# Side-chain edits in a minibinder against a DUF3168 domain-containing protein

The starting design is a 70-residue minibinder whose second and third helices lie against a largely helical face of the target, a DUF3168 domain-containing protein from Eubacteriales.

Target sequence: MIDIIPTIADMLADIGTVELQFPDTTADFPVITLSEIANQSDTVLHGAERLSVITVQIDVWDKADTPAVVAEMSARISAVMVSKGFRRIFGQMMPDGELQRKCMRFSAKIDELNHRVYSP

Starting design: MEKEYVTKEEKYEGAKELLKESGGKNEEILLLLAAFALDFLGDEEMTKEDFEAVLEAFRKRMKKILEENQ

Predicted complex (target, then binder):
């Protein structure tokens, strides 16, 4: 089973700080949070190839009066993820108290033998 | 009425303005605008103030990308 989280964090590093835990109000904003929410092995559909379907959640958080920063950062993240073979399957503004938040989910098929990413 | 909400027509005009300003050829910008379209051209409600702030943020990002490619 491949841990794709470090790879995705590297892909997003030029956009902003990537963390693995949701922030509290004392964090340095804006921040990107990244988690794996599903990893399903699929070893029978393609003969000798071994594929996993991976779903990750990426949130952008900002402490601000407007959604401008989360909107712009989420669009940049979405562009990177799609360019790398992921498909966005969910995206929604989800303000949380003082925090602006954009929640996104991306899915891809990963070739565990060759470490390649395919669109699902 | 104290809050004004952006109309669907205003959202489309904003998207067309961004596309025109982009020049339409830079792949990074086109991917950015595709994300904008996915996020903001649907039925999600947004005040005019928030939408204008979002548009300005995208405009500034596009300018940075274009300048880096010059």
């Amino acid at each position: 089973m491949i841990d794709i989280i470090p790879t995705i964090a590297d892909m997003l590093a030029d956009i902003g700080t990537v963390e693995l835990q949701f922030p509290d109000t004392t964090a340095d904003f804006p921040v990107i949070t990244l988690s794996e929410i599903a990893n399903q092995s699929d070893t029978v559909l393609h003969g000798a190839e071994r594929l996993s379907v991976i779903t990750v959640q990426i949130d952008v958080w900002d402490k601000a009066d407007t959604p401008a920063v989360v909107a712009e950062m989420s669009a940049r993240i979405s562009a990177v993820m799609v360019s790398k073979g992921f498909r966005r399957i969910f995206g929604q503004m989800m303000p949380d108290g003082e925090l602006q938040r954009k929640c996104m989910r991306f899915s891809a098929k990963i070739d565990e033998l060759n470490h390649r990413v395919y669109s699902p | 009425m104290e809050k004004e909400y952006v109309t669907k027509e205003e959202k489309y005009e904003g998207a067309k303005e961004l596309l025109k300003e982009s020049g339409g050829k830079n792949e990074e910008i086109l991917l950015l605008l595709a994300a904008f379209a996915l996020d903001f051209l649907g039925d999600e409600e947004m005040t005019k103030e928030d939408f204008e702030a979002v548009l300005e943020a995208f405009r500034k990002r596009m300018k940075k990308i274009l300048e880096e490619n010059q």

From helix 2, binder L31, L32, A35 and F40 cover the target's alanines A71, A75 and A79, while binder D39 forms salt bridges with target R88 and K102. From helix 3, binder V54 rests on target P67 and A71, and binder R61 pairs with target E72.

All structures and outcomes here are computed, and real binding may differ. Each trial is compared with the reference, the best design up to that point. Edits always name binder residues.

## 1. V54W

Predicted affinity falls sharply. Valine fits against target P67 and A71, whereas the tryptophan variant cannot be placed with confidence. The indole is probably too bulky for this space.

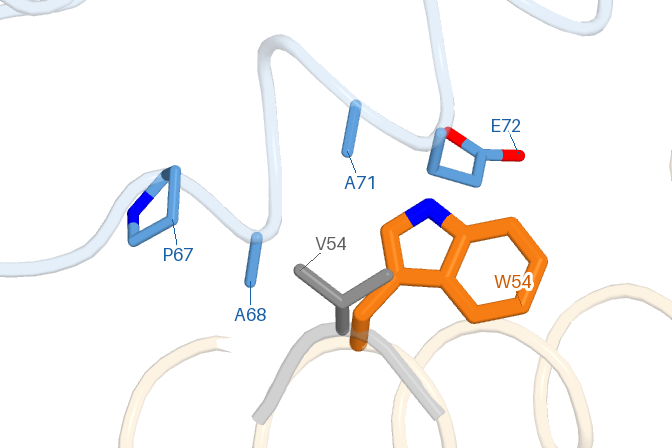
V54W overlaid on the reference pose near target P67, A68, A71 and E72, with the old side chain gray, the new one orange and target residues blue. Here and below, any dashes link polar atoms that lie close in one sampled model; a bond that most other predictions lack is treated as absent in the text.

## 2. L32E

This edit is predicted to impair binding severely. Leucine covers target A75 and R76; glutamate keeps R76 but leaves A75 and approaches the like-charged target E72. Lost nonpolar packing and repulsion plausibly outweigh a new salt bridge from binder E44 to target K102.

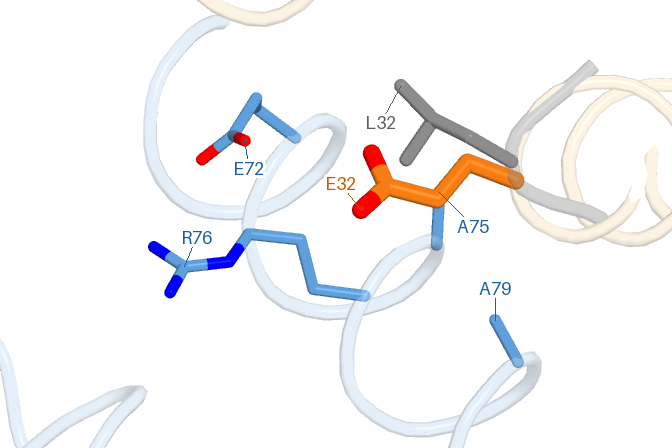
L32E beside target E72, A75, R76 and A79.

## 3. L38Q+F58I

Predicted affinity rises, and the pair becomes the reference. Glutamine lies against target R88 as leucine did, while isoleucine only grazes target A71, E72 and A75, which phenylalanine covered. These contacts do not explain the gain, and neither edit can be credited alone.

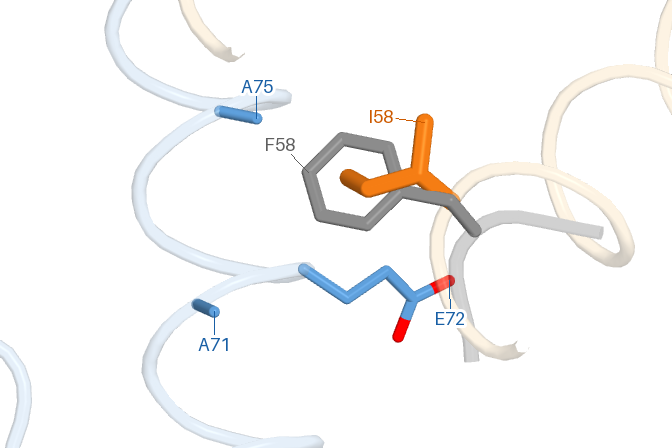
F58I beside target A71, E72 and A75.

## 4. I58L+R61V

Predicted affinity decreases steeply, and no reliable binding mode emerges. Valine cannot reproduce arginine's salt bridge to target E72, a likely cost, although the altered branching at binder position 58 may also matter.

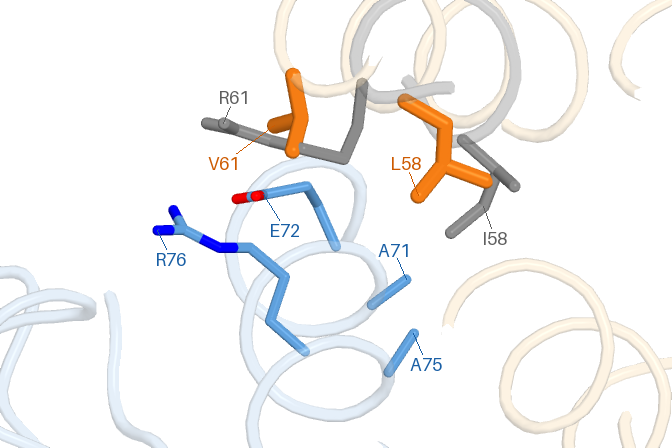
R61V and I58L with target A71, E72, A75 and R76.

## 5. F36Q+D50S

The pair is predicted to impair binding greatly. In the reference, F36 brushes target A75 and D50 rests on target P67; the variant has no dependable placement. Losing an aromatic ring might loosen the binder's own packing, but the two effects cannot be separated.

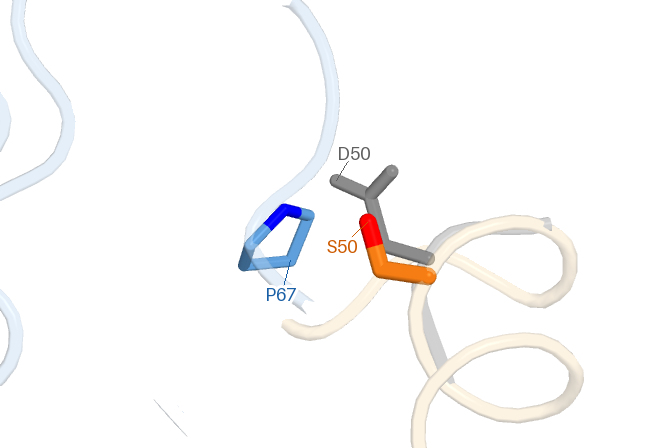
D50S overlaid on the reference pose near target P67.

## 6. A57K+R61A

A large fall in predicted affinity follows, with the binder's position left uncertain. A long lysine replaces an alanine lying close to target A68, and the salt bridge to target E72 is given up. Crowding, the missing arginine or both could be responsible.

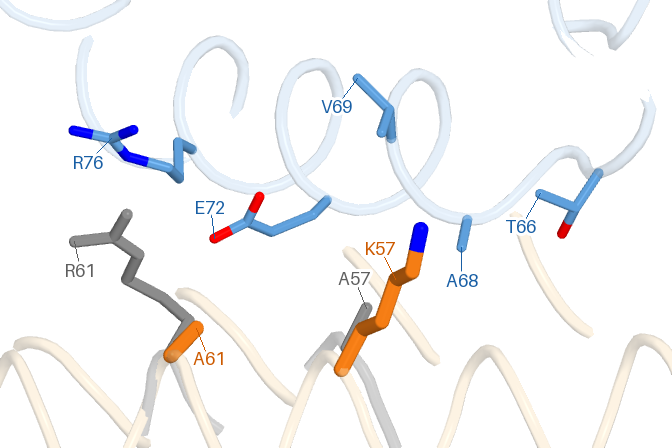
A57K and R61A overlaid on the reference pose near target A68, E72 and R76.

## 7. F40Y

Predicted affinity increases, and the edit is carried forward. In the reference, phenylalanine contacts target A71; tyrosine keeps this and reaches target M93, a contact the starting design also had. An aromatic ring with a polar tip seems to suit this nonpolar patch bordered by target K102.

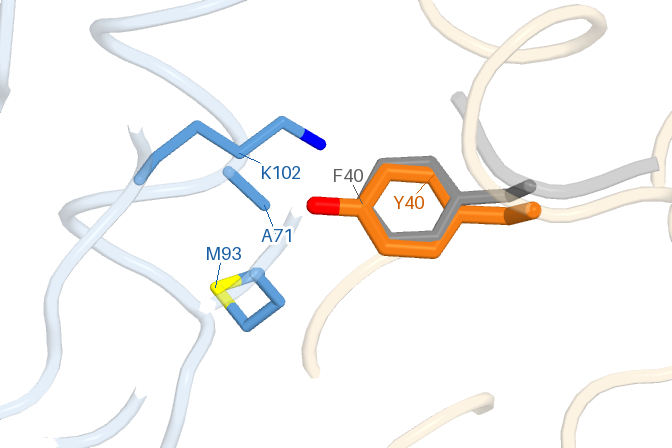
F40Y among target A71, M93 and K102.

## 8. A53S

Predicted affinity is essentially unchanged, so the reference stands. Alanine skims target T66 and A68, and serine adds only a glancing contact with target P67. Such a peripheral site apparently has little use for a hydroxyl.

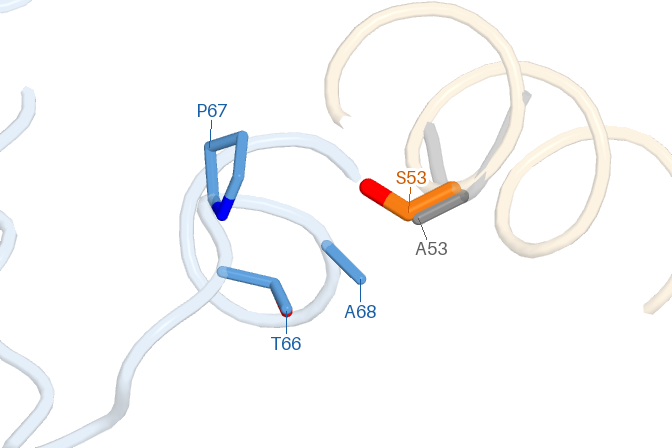
A53S near target T66, P67 and A68.

## 9. L32A

Predicted affinity falls a long way. Without leucine's packing on target A75 and R76, the model finds no convincing arrangement. Together with L32E, this suggests that the position needs a sizeable nonpolar side chain.

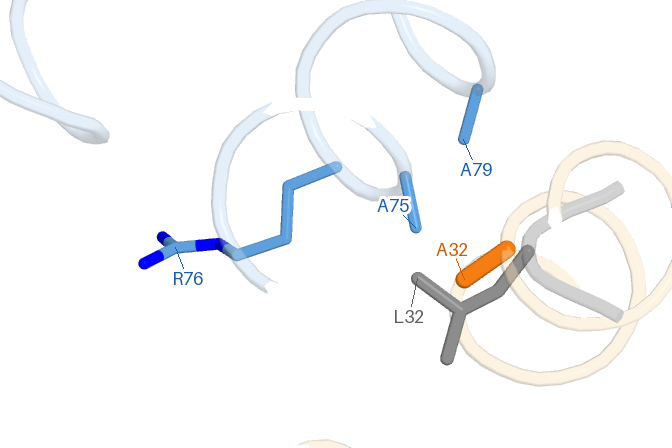
L32A facing target A75, R76 and A79.

## 10. L31F+R61H

These edits are predicted to impair binding markedly. Phenylalanine keeps leucine's contacts with target A79 and S83 and adds V82. Histidine hydrogen-bonds to target R76 and removes arginine's like-charge approach to it, but loses the salt bridge to target E72. That loss may dominate, though the larger ring could contribute.

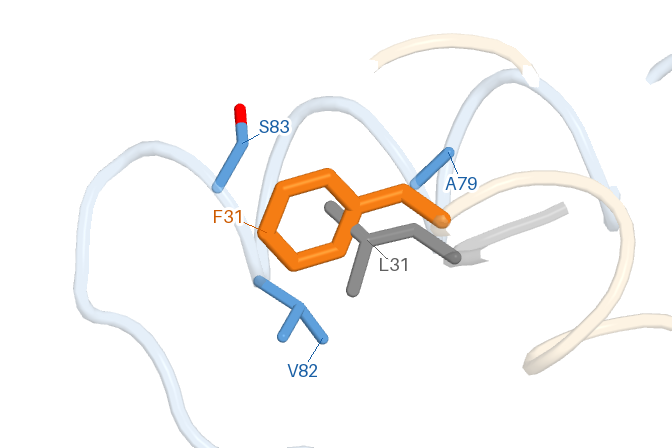
L31F against target A79, V82 and S83.

## 11. A57L

Predicted affinity decreases substantially. Leucine extends alanine's contact with target A68 to V69 and E72, but binder V54 comes off target P67 and binder R61 stops packing against target E72. Despite new polar contacts elsewhere, the added bulk appears to push helix 3 out of its fit.

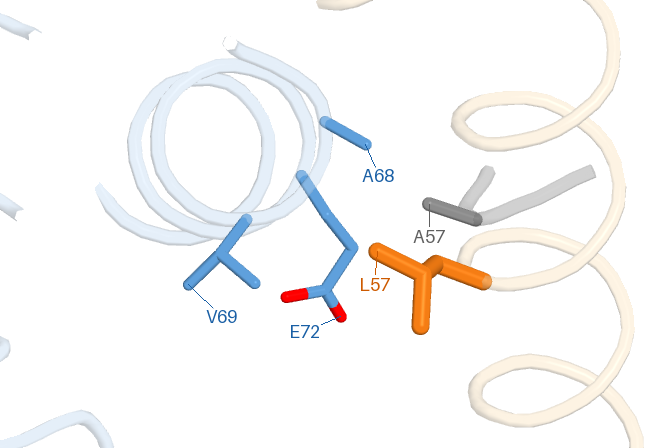
A57L against target A68, V69 and E72.

## 12. A53V+R61L

The result is a steep fall in predicted affinity. Valine sits on target P67 and A68 more firmly than alanine, while leucine retains target R76 but loses E72. Binder A35 and Y40 also leave target A75 and A71 respectively, suggesting a shift across the interface that either edit could cause.

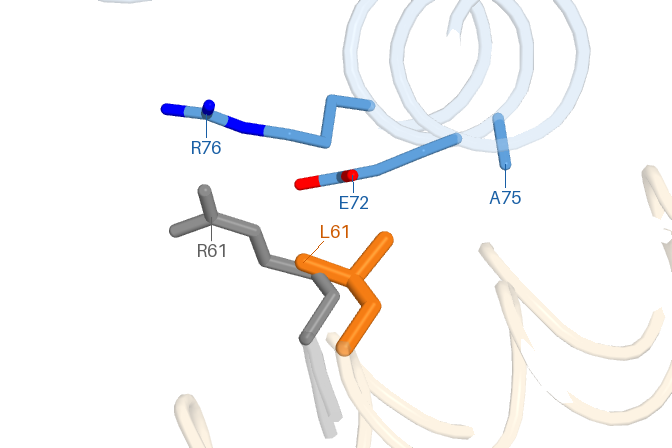
R61L near target E72, A75 and R76.

## 13. V54I

This edit is predicted to improve binding and joins the reference. Isoleucine keeps valine's contacts with target P67 and A71. Elsewhere, binder Y40 gains a hydrogen bond to target K102, and binder A57 meets target E72. One extra carbon seems to refine the fit where tryptophan probably overfills it.

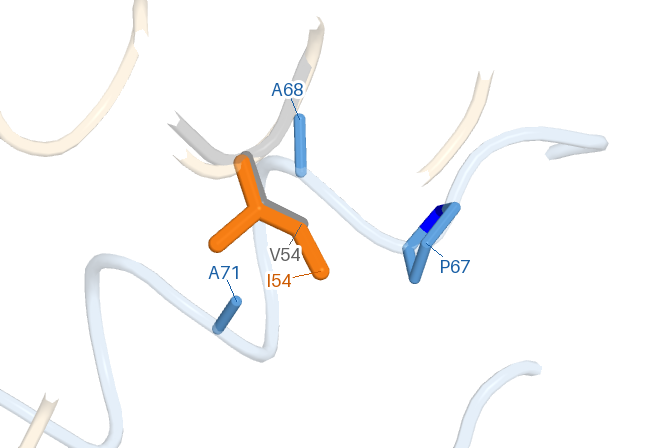
V54I against target P67, A68 and A71.

## 14. Q38L+D43N

Predicted affinity drops heavily. The restored leucine, like glutamine, only brushes target R88, and binder loop position 43 makes no persistent target contact with either side chain. The contacts leave this result unexplained.

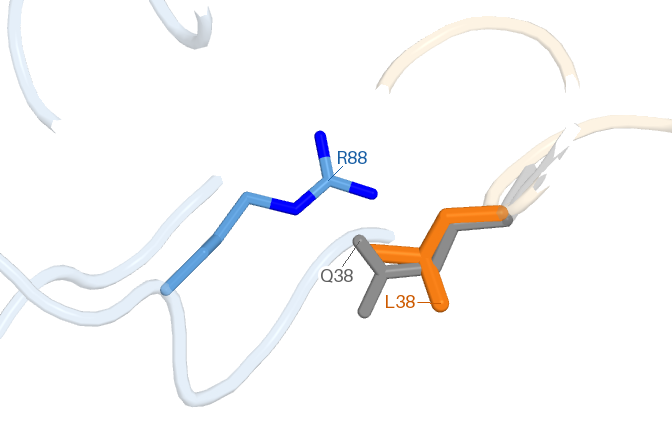
Q38L beside target R88.

## 15. D39Q+D50W

Predicted affinity decreases greatly, and the modelled complex is unreliable. Neutral glutamine cannot replace aspartate's salt bridges to target R88 and K102, and tryptophan brings considerable bulk to the position beside target P67. Either could account for the loss.

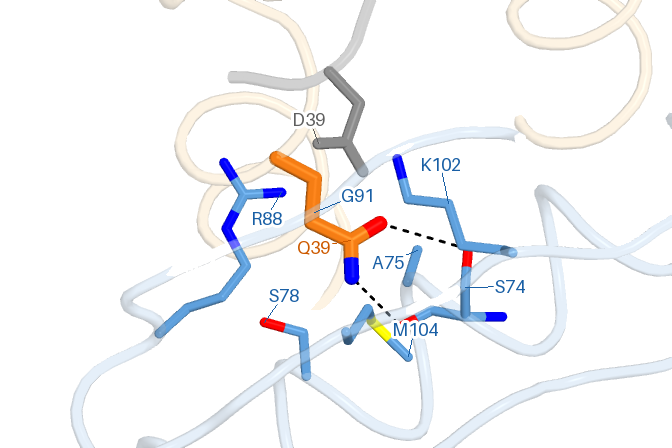
D39Q with target R88, K102 and neighboring residues.

## 16. L31V+I58V

The pair is predicted to impair binding strongly. V31 keeps target A79 but no longer reaches S83, and V58 loses isoleucine's light contacts with target A71, E72 and A75. Shortening both side chains probably leaves the interface underpacked.

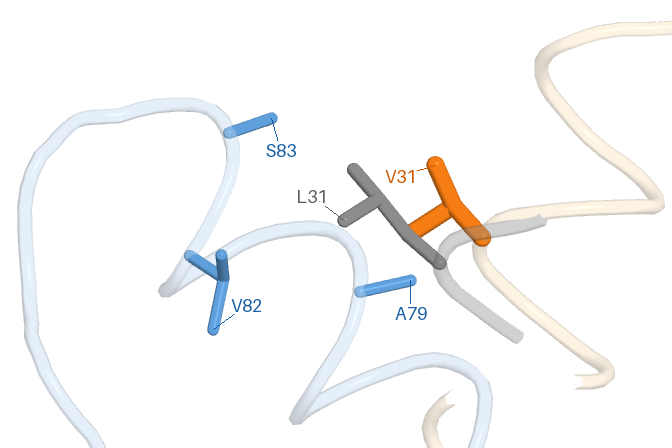
L31V facing target A79, V82 and S83.

## The resulting design

The best design is that of trial 13, carrying L38Q+F40Y+V54I+F58I. Its predicted affinity is far above that of the starting design, and its interface is modelled with confidence.

Final design: MEKEYVTKEEKYEGAKELLKESGGKNEEILLLLAAFAQDYLGDEEMTKEDFEAILEAIRKRMKKILEENQ

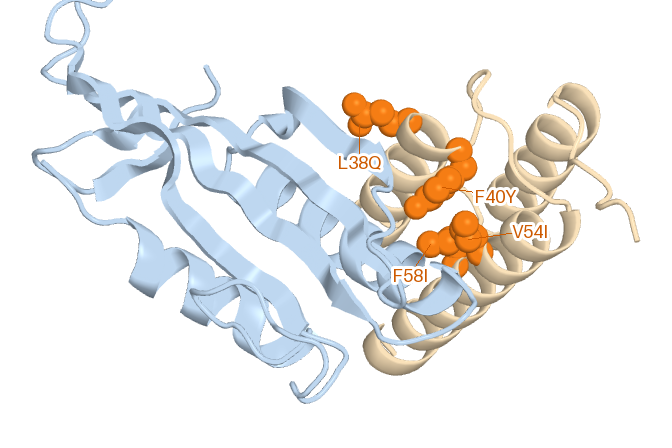
The final complex, with the target pale blue, the binder pale orange and side chains that differ from the start as orange spheres.

## What the target asks of a binder

The predictions favor closely sized nonpolar side chains over the target's alanine-rich helix. The clearest cases are binder leucine 32 on target A75 and R76, isoleucine 54 on target P67 and A71, and a small alanine at 57 against target A68. At binder position 40 they favor tyrosine, which spans target A71 and M93 and can hydrogen-bond to K102.

They also appear to favor keeping binder D39 paired with target R88 and K102, binder R61 with target E72, and binder L31 and D50 against target A79 and P67 respectively. Every replacement at these positions lowers predicted affinity, but always alongside another edit. Likewise, binder Q38 and I58 are supported only in combination, while position 53 accepts alanine or serine.

The changes to avoid are a large aromatic at binder position 54, added bulk at 57, and a shortened or acidic side chain at 32. Extra contacts alone are a poor guide, since they can displace the packing already in place.